# Fitting an antibody to a bacterial dehydratase

The target is a (3R)-hydroxymyristoyl-(acyl carrier protein) dehydratase from Planctomycetota, or possibly one domain of it. The site spans several strands and their adjoining loops, and the binder is an antibody Fv.

Target: MKKAFPSPPEILPHAYPFIMIDKIIKFEEKISIVCIKNVSLNDEYLGGHYQKNTNFPALPQVLVLEAMVQSSGLVLGNTKDKVAYLCLIKEATFEKSVVAGDQLVITSRITQSFTPFYVFEAVATVDSEIASKAVITLSLTIKGTT

Starting design: VH: QVQLVQSGAEVKKPGSSVKVSCKASGGNINKYMISWVRQAPGQGLEWMGWIILTLDLINYAQKFQGRVIITADESSNTAYMELNSLKSEDTAVYYCAKSDKSDDDDDDDYSLPPMDIWGQGTMVTVSS VL: DIVLTQTPLSLPVSLGDQASISCRSSQSLLDSDGNNYLHWYLQKPGQSPKLLIYKASNRFSGVPDRFSGSGSGTDFTLKISRVEAEDLGVYFCSQQIPDLPTTFGAGTKLELK

Structure prediction before any mutation:
Amino acid sequence: MKKAFPSPPEILPHAYPFIMIDKIIKFEEKISIVCIKNVSLNDEYLGGHYQKNTNFPALPQVLVLEAMVQSSGLVLGNTKDKVAYLCLIKEATFEKSVVAGDQLVITSRITQSFTPFYVFEAVATVDSEIASKAVITLSLTIKGTT
Amino acid sequence: QVQLVQSGAEVKKPGSSVKVSCKASGGNINKYMISWVRQAPGQGLEWMGWIILTLDLINYAQKFQGRVIITADESSNTAYMELNSLKSEDTAVYYCAKSDKSDDDDDDDYSLPPMDIWGQGTMVTVSS
Amino acid sequence: DIVLTQTPLSLPVSLGDQASISCRSSQSLLDSDGNNYLHWYLQKPGQSPKLLIYKASNRFSGVPDRFSGSGSGTDFTLKISRVEAEDLGVYFCSQQIPDLPTTFGAGTKLELK
């Protein structure tokens, strides 16, 4: 269904990371998380990435990664005034397109750390099939740093 | 007791490369962040980058991006810094320094650990 | 980059004097848990730097208690209650905020009058 007005990401420039994740369904703080992103037509920035021969827009690969990064940051729990900063993504693969109507299930777990740096293995699935995998390194830093 | 022992002084021509080694004696390089800092004669300290070998994580100062390569080898317990395309302004003493993870192992302590042990320094002179 | 401004750049003293060195940061180094990401180093003539004070006020192991650090946010001070000959050299403040370049102050040379 088409909207006549801008979507929340167009209005709320800080909402981009916070609106990728719809629901947390499993959580062990500083260990692992399982998150849900329901991909919808309301993700209007999908419009330039339609797959050939389908009416279902594809979520850009960068946004699949963003959802995986956000899920990984949530593993760290309540960080108060600290912010999680992306240091590195490596071994990223994209096995399957993610389209509107899909439910993206994201599992992320901490595999190594050297505080304030944390390494995560993240896997995103659709219908229990791997859509993407990545190794993500985040750090916690002081809010408002340049 | 951990010591960082660096390779000896080098004299280089402009346009060449230098590779400085930093061996961790009495410790395990997999447990450290190894930083590289240089000091030109009569000048202050300038950070070049660091490596955390166990995380496969490397960070370079913007000024040196593309010219510096920082590596480490677990089997020899040694970190390396290679600086390419040398110029006369690269004449300096090059230090390695180690940091450990926080001693208190507190989940609320997210600061970078300080550089507590420094190598003896390696003088690199670039002249024609 | 975070700029650290040290004053004075040169500090002549007599042995036994109290000495005070200031470091000002271009932005706050204080986190929400009360930690300041500011460290002090001493470089004696012909030697590599040595850690004195970490996180603004904590003395590193083996550092005499005549050294003390104070301050928070943007303004930091290193004090030496009674200067000894072994304390002469150049003092540097440094900040190490995650994901930002590590930076150093220009140094303060503590020297005999």

The structures and binding effects here are a model's predictions, not measurements. Numbering runs sequentially along each chain. Binder residues are marked heavy or light, and unmarked residues belong to the target. Each mutant is compared with the baseline, the best design so far.

## CDR-H3 and the edge of CDR-L1

Problem: Is there any binding benefit from heavy K101V with light Q27W? The lysine packs against F114, and the glutamine grazes G144 and T145.

Solution: None. The pair is a predicted liability. Neither new residue holds a steady contact, and neighboring packing thins. Valine may be too short to reach F114, though either substitution could be responsible.

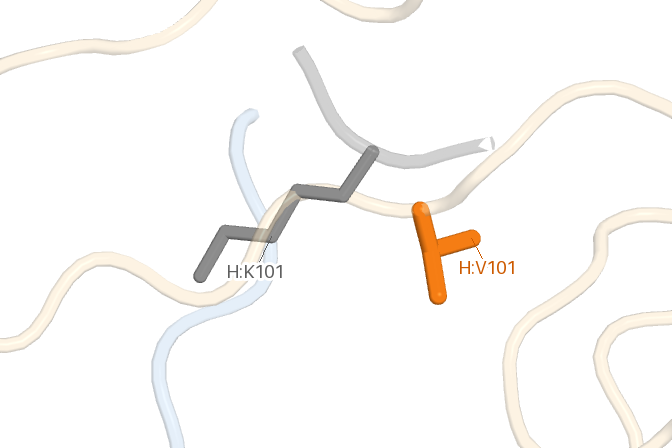
Heavy K101V, with the old binder laid onto the new pose; close-ups show old side chains in gray, new ones in orange and target residues in blue, though none is near enough here. Throughout, dashed lines are the polar contacts of just the one model drawn; a bond that most other predictions lack is treated as absent in the text.

Problem: Could heavy D100N boost binding? The aspartate only brushes F114.

Solution: No, predicted binding stays level. Asparagine brushes the same ring, so the charge here seems to matter little.

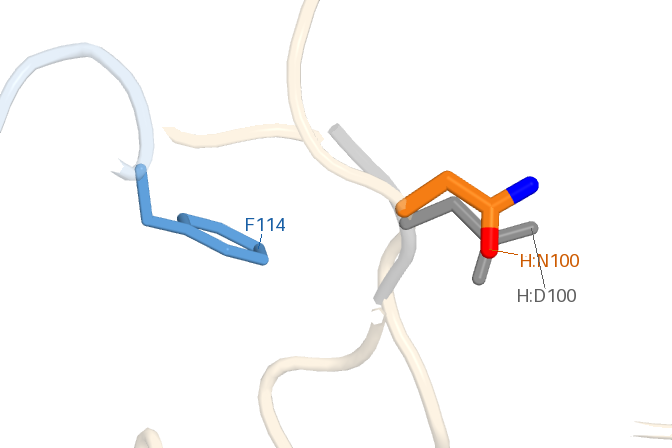
Heavy D100N beside target F114.

Problem: Is light Q27L, at the fringe near G144 and T145, a worse binder than the baseline?

Solution: No, they are computed to be comparable. Leucine skims T145 and T146, probably burying too little surface to count.

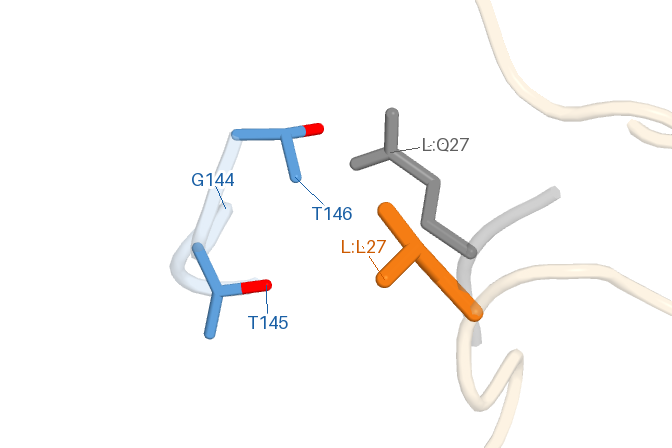
Light Q27L near target G144, T145 and T146.

Problem: How does heavy P113L compare with the baseline in affinity? The proline rests against F114.

Solution: It is predicted to fall short. Leucine loses that contact, and although heavy L112 picks up F114, several light-chain contacts disappear. Proline's rigid ring may hold the loop in a useful shape.

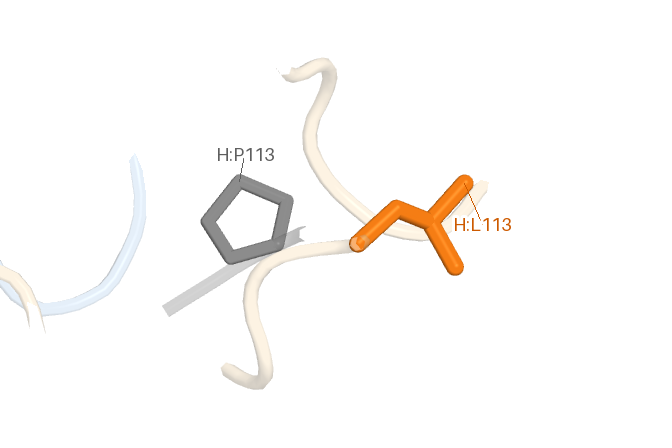
Heavy P113L, with the old binder laid onto the new pose and no target residue in range.

## The heavy chain around target F114 to F117

Problem: What's the verdict on heavy I52D with heavy L112R? The isoleucine packs on F114 and F117, the leucine on P116 and F117.

Solution: Unfavorable, with much weaker predicted binding and no reliable pose. Burying charges against a hydrophobic patch costs them their water, a plausible problem for either substitution.

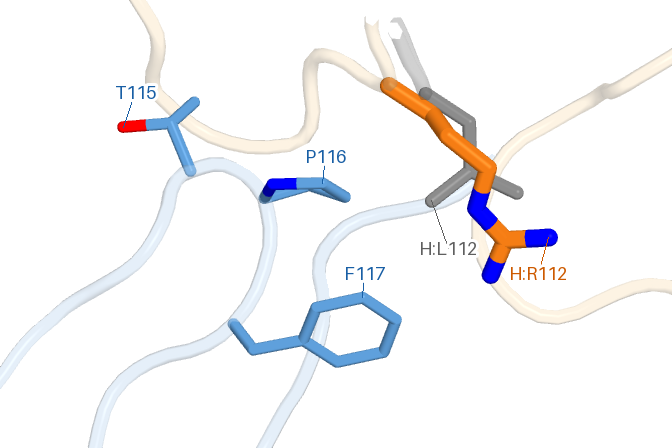
Heavy L112R near target T115, P116 and F117, with the mutant laid onto the earlier pose.

Problem: Is there any benefit from heavy K101D with heavy D103G? The lysine lies against F114, while the aspartate has no steady partner.

Solution: Yes, a predicted benefit, and this becomes the baseline. Heavy D101 keeps the F114 packing and hydrogen-bonds to both the backbone and side chain of T115. Those bonds may explain the gain, but heavy G103, now grazing T115, could also help by freeing the loop.

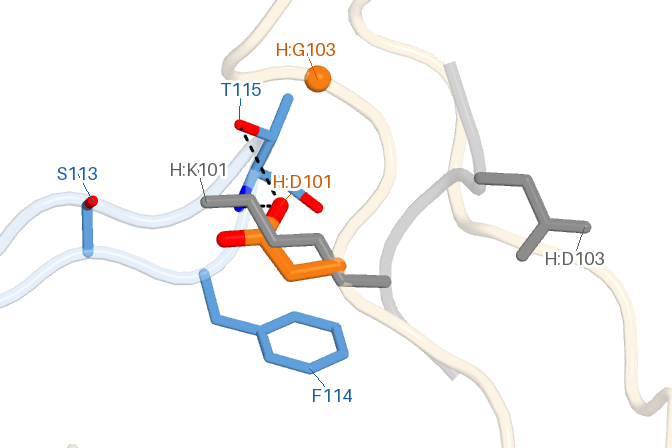
Heavy K101D and D103G beside target S113, F114 and T115.

Problem: Could heavy K31L with heavy M33W boost binding? The lysine grazes F114, and the methionine packs against it.

Solution: No, predicted binding drops sharply, and the model finds no convincing pose. Tryptophan may overfill the space that flexible methionine fits, although the leucine cannot be ruled out.

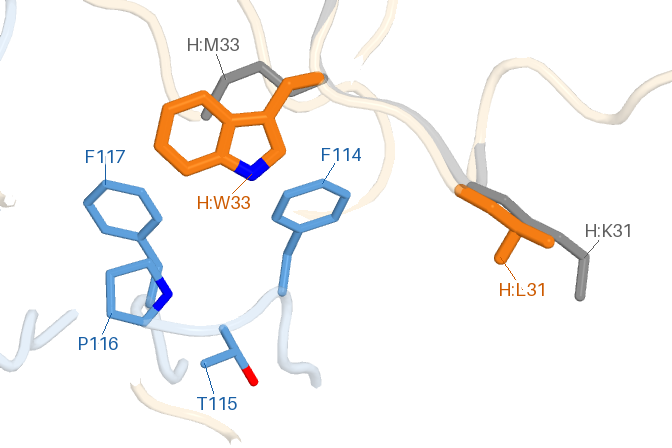
Heavy M33W and K31L near target F114 through F117, with the mutant laid onto the earlier pose.

Problem: Is heavy D101Q worse than the baseline? The aspartate touches F114 and bonds to T115.

Solution: Yes, it is predicted to be worse. Glutamine keeps the packing and the backbone bond but loses the bond to the threonine's side chain. A short, charged hydrogen-bond acceptor seems to fit better.

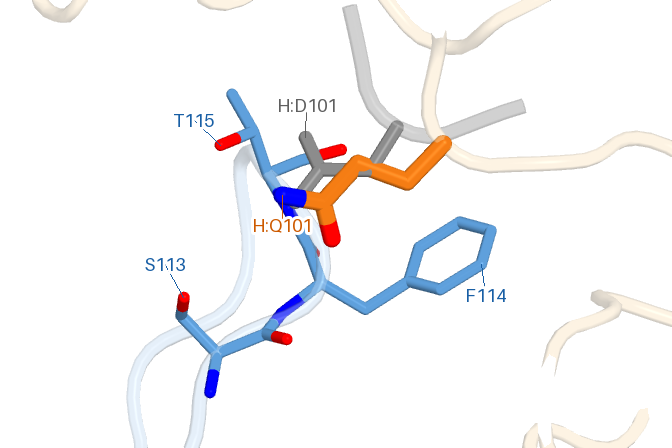
Heavy D101Q beside target S113, F114 and T115.

Problem: How does heavy Y32K with heavy L57R compare? The tyrosine brushes F114, and the leucine packs on F117 and T137.

Solution: It falls far short in predicted affinity, with no trustworthy pose. Arginine would put a charge against largely nonpolar surface, while losing tyrosine might unsettle CDR-H1. The two effects cannot be separated.

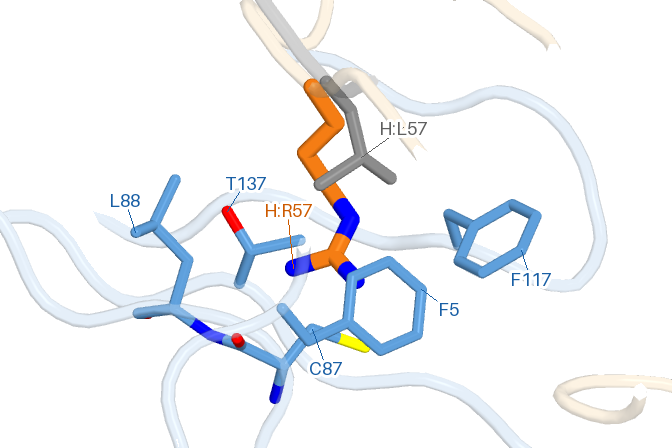
Heavy L57R near target L88, F117 and T137, with the mutant laid onto the earlier pose.

Problem: What's the verdict on heavy L55S? The leucine nestles among Q112, S113, F114, F117 and V119.

Solution: Unfavorable, with weaker modelled binding. Serine reaches only V119, the pose shifts, and heavy D101 loses its F114 packing and its bond to the T115 backbone. New hydrogen bonds elsewhere apparently cannot replace a well-buried leucine.

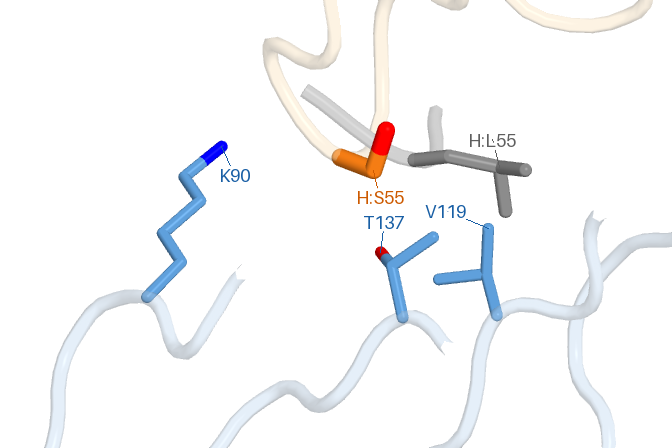
Heavy L55S near target K90, V119 and T137, with the old binder laid onto the new pose.

Problem: Is there any benefit from heavy D104G? The aspartate just reaches T115.

Solution: No benefit and no harm are predicted. Glycine lets go of a contact that probably contributes little in this baseline.

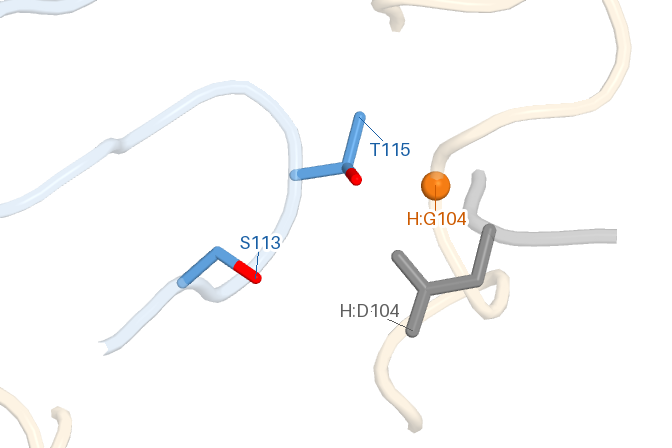
Heavy D104G near target S113 and T115.

Problem: Could heavy M33L with heavy S111D boost binding? The methionine meets F114, and the serine skims T115 and P116.

Solution: No, the pair is predicted to weaken binding. Both new residues keep those contacts, but heavy D101 loses its side-chain bond to T115 and heavy Y110 its bond to K30. Another acid in an already acidic loop may be disruptive, though leucine could contribute.

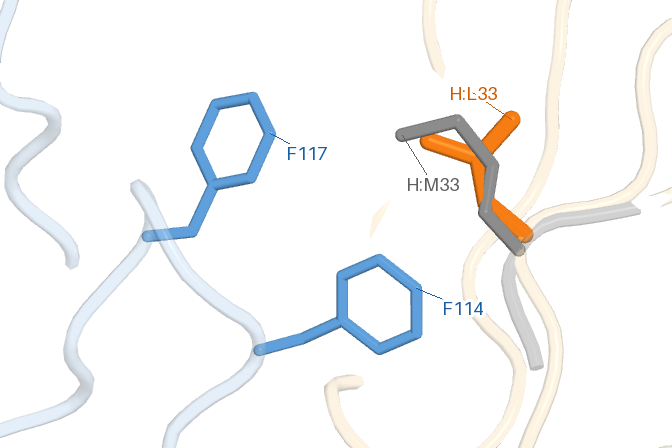
Heavy M33L beside target F114 and F117.

## The rim of the site

Problem: Is heavy G103H with light D99Q worse than the baseline? The glycine grazes T115, while the aspartate packs on Y85 and hydrogen-bonds to S139.

Solution: No, predicted binding is comparable. Histidine still grazes T115, and glutamine keeps Y85 while trading the S139 bond for packing on T141. That bond looks dispensable, unless the substitutions offset each other.

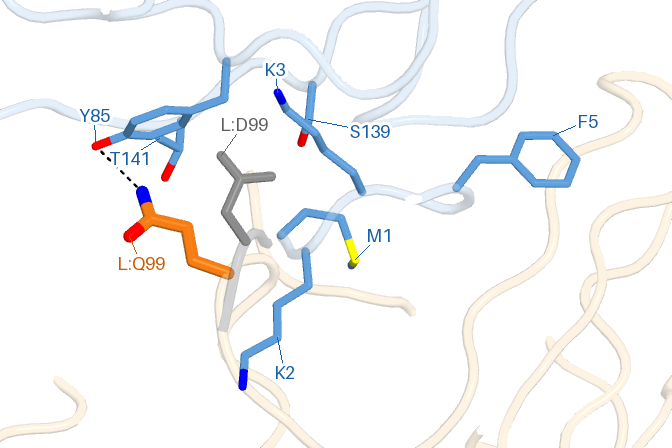
Light D99Q with target residues including Y85, S139 and T141.

Problem: How does heavy T54F with heavy D100Y compare? The threonine hydrogen-bonds to Q112, and the aspartate brushes F114.

Solution: It is predicted to fall short. Phenylalanine packs on Q112 and F114, but heavy L55 loses S113 and F114, and the tyrosine finds no steady partner. The phenylalanine may crowd out its neighbor, though neither ring is tested alone.

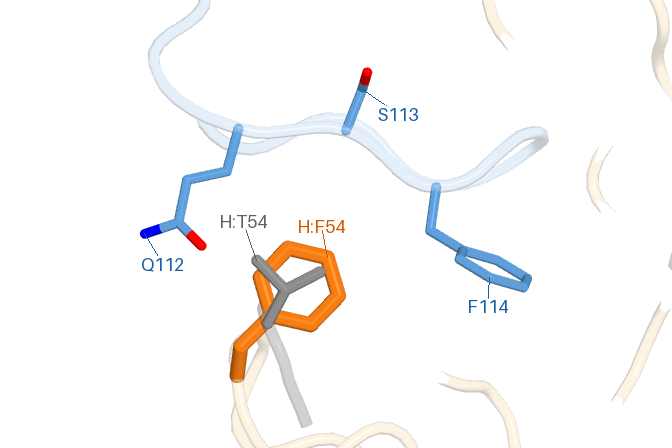
Heavy T54F beside target Q112, S113 and F114.

## The light-chain loops

Problem: What's the verdict on light D33N with light Q96A? The aspartate forms salt bridges with K80 and K82, while the glutamine has no steady target contact.

Solution: Favorable, with stronger predicted binding, so the pair joins the baseline. Neither new residue holds on to the target, and the salt bridges vanish. Heavy Y110 gains packing on P116, but the contacts do not really explain the improvement.

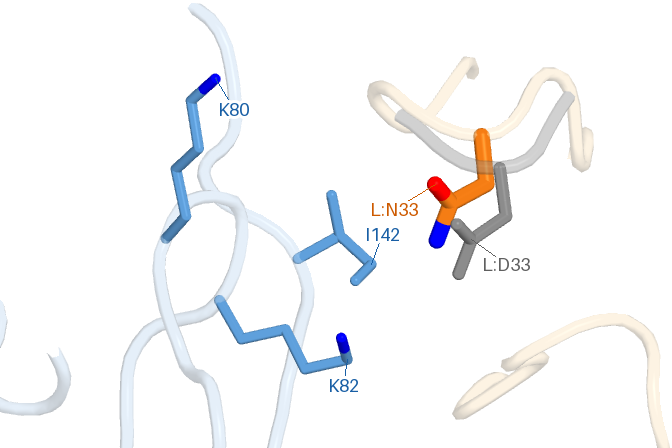
Light D33N near target K80, K82 and I142.

Problem: Is there any benefit from light D99G? In this baseline, the aspartate packs against Y85 and hydrogen-bonds to it.

Solution: Yes, a predicted benefit, and it is carried forward. Glycine bonds to Y85 through its backbone, while heavy Y110 gains Y118, heavy L112 gains P116 and light I97 gains T145. Removing the side chain may let the loops settle more snugly, which the bulkier glutamine presumably would not allow.

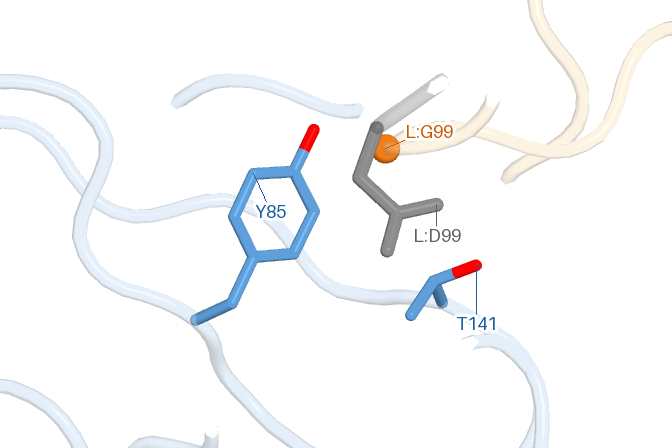
Light D99G beside target Y85 and T141.

Problem: Could light D31S boost binding? The aspartate packs on K82 and I142 and forms a salt bridge with K82, but sits near the like-charged D81.

Solution: No, predicted binding falls. Serine keeps only I142, and light S32 loses its backbone bond to D81. The attraction to K82 seems to outweigh any repulsion.

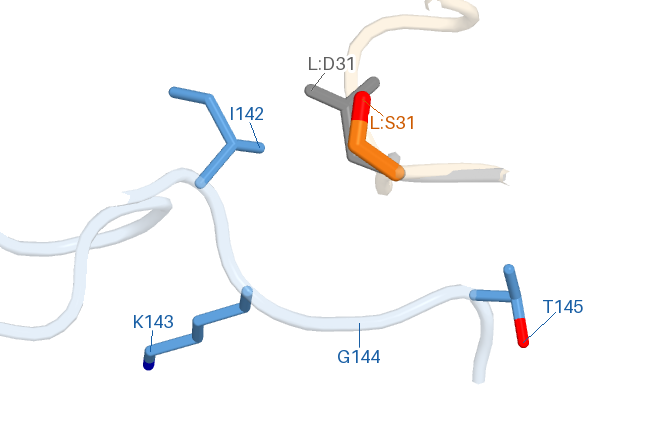
Light D31S near target I142 through T145, with the old binder laid onto the new pose.

## The whole interface

The best design carries heavy K101D and D103G with light D33N, Q96A and D99G. It is predicted to bind far better than the start, with a confidently modelled interface.

Final design: VH: QVQLVQSGAEVKKPGSSVKVSCKASGGNINKYMISWVRQAPGQGLEWMGWIILTLDLINYAQKFQGRVIITADESSNTAYMELNSLKSEDTAVYYCAKSDDSGDDDDDDYSLPPMDIWGQGTMVTVSS VL: DIVLTQTPLSLPVSLGDQASISCRSSQSLLDSNGNNYLHWYLQKPGQSPKLLIYKASNRFSGVPDRFSGSGSGTDFTLKISRVEAEDLGVYFCSQAIPGLPTTFGAGTKLELK

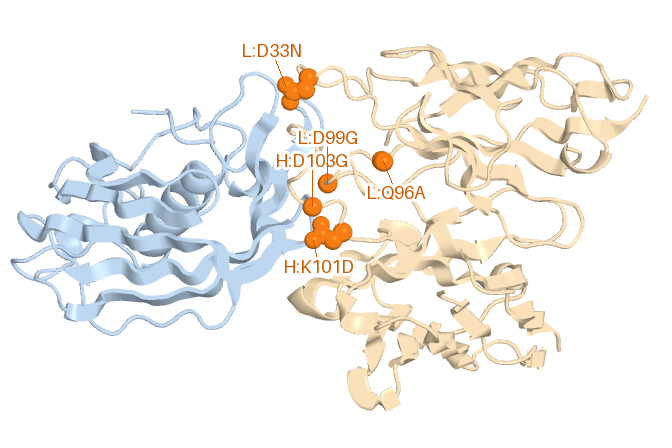
The final complex, with the target in pale blue, the binder in pale orange and substituted side chains as orange spheres.

The predictions favor a close hydrophobic fit around F114, P116 and F117, supplied by heavy M33, W50, I52, L55, L57, L112 and P113. Beside that patch, they favor a short acid at heavy 101 to bond with T115. On the light chain, they favor an acid at 31 facing K82 and glycine at 99 beside Y85, while the salt bridges from light 33 appear expendable.

The predictions argue against shrinking heavy L55 or replacing heavy P113. They also suggest avoiding charges or larger rings in the hydrophobic patch, although that evidence comes from paired substitutions.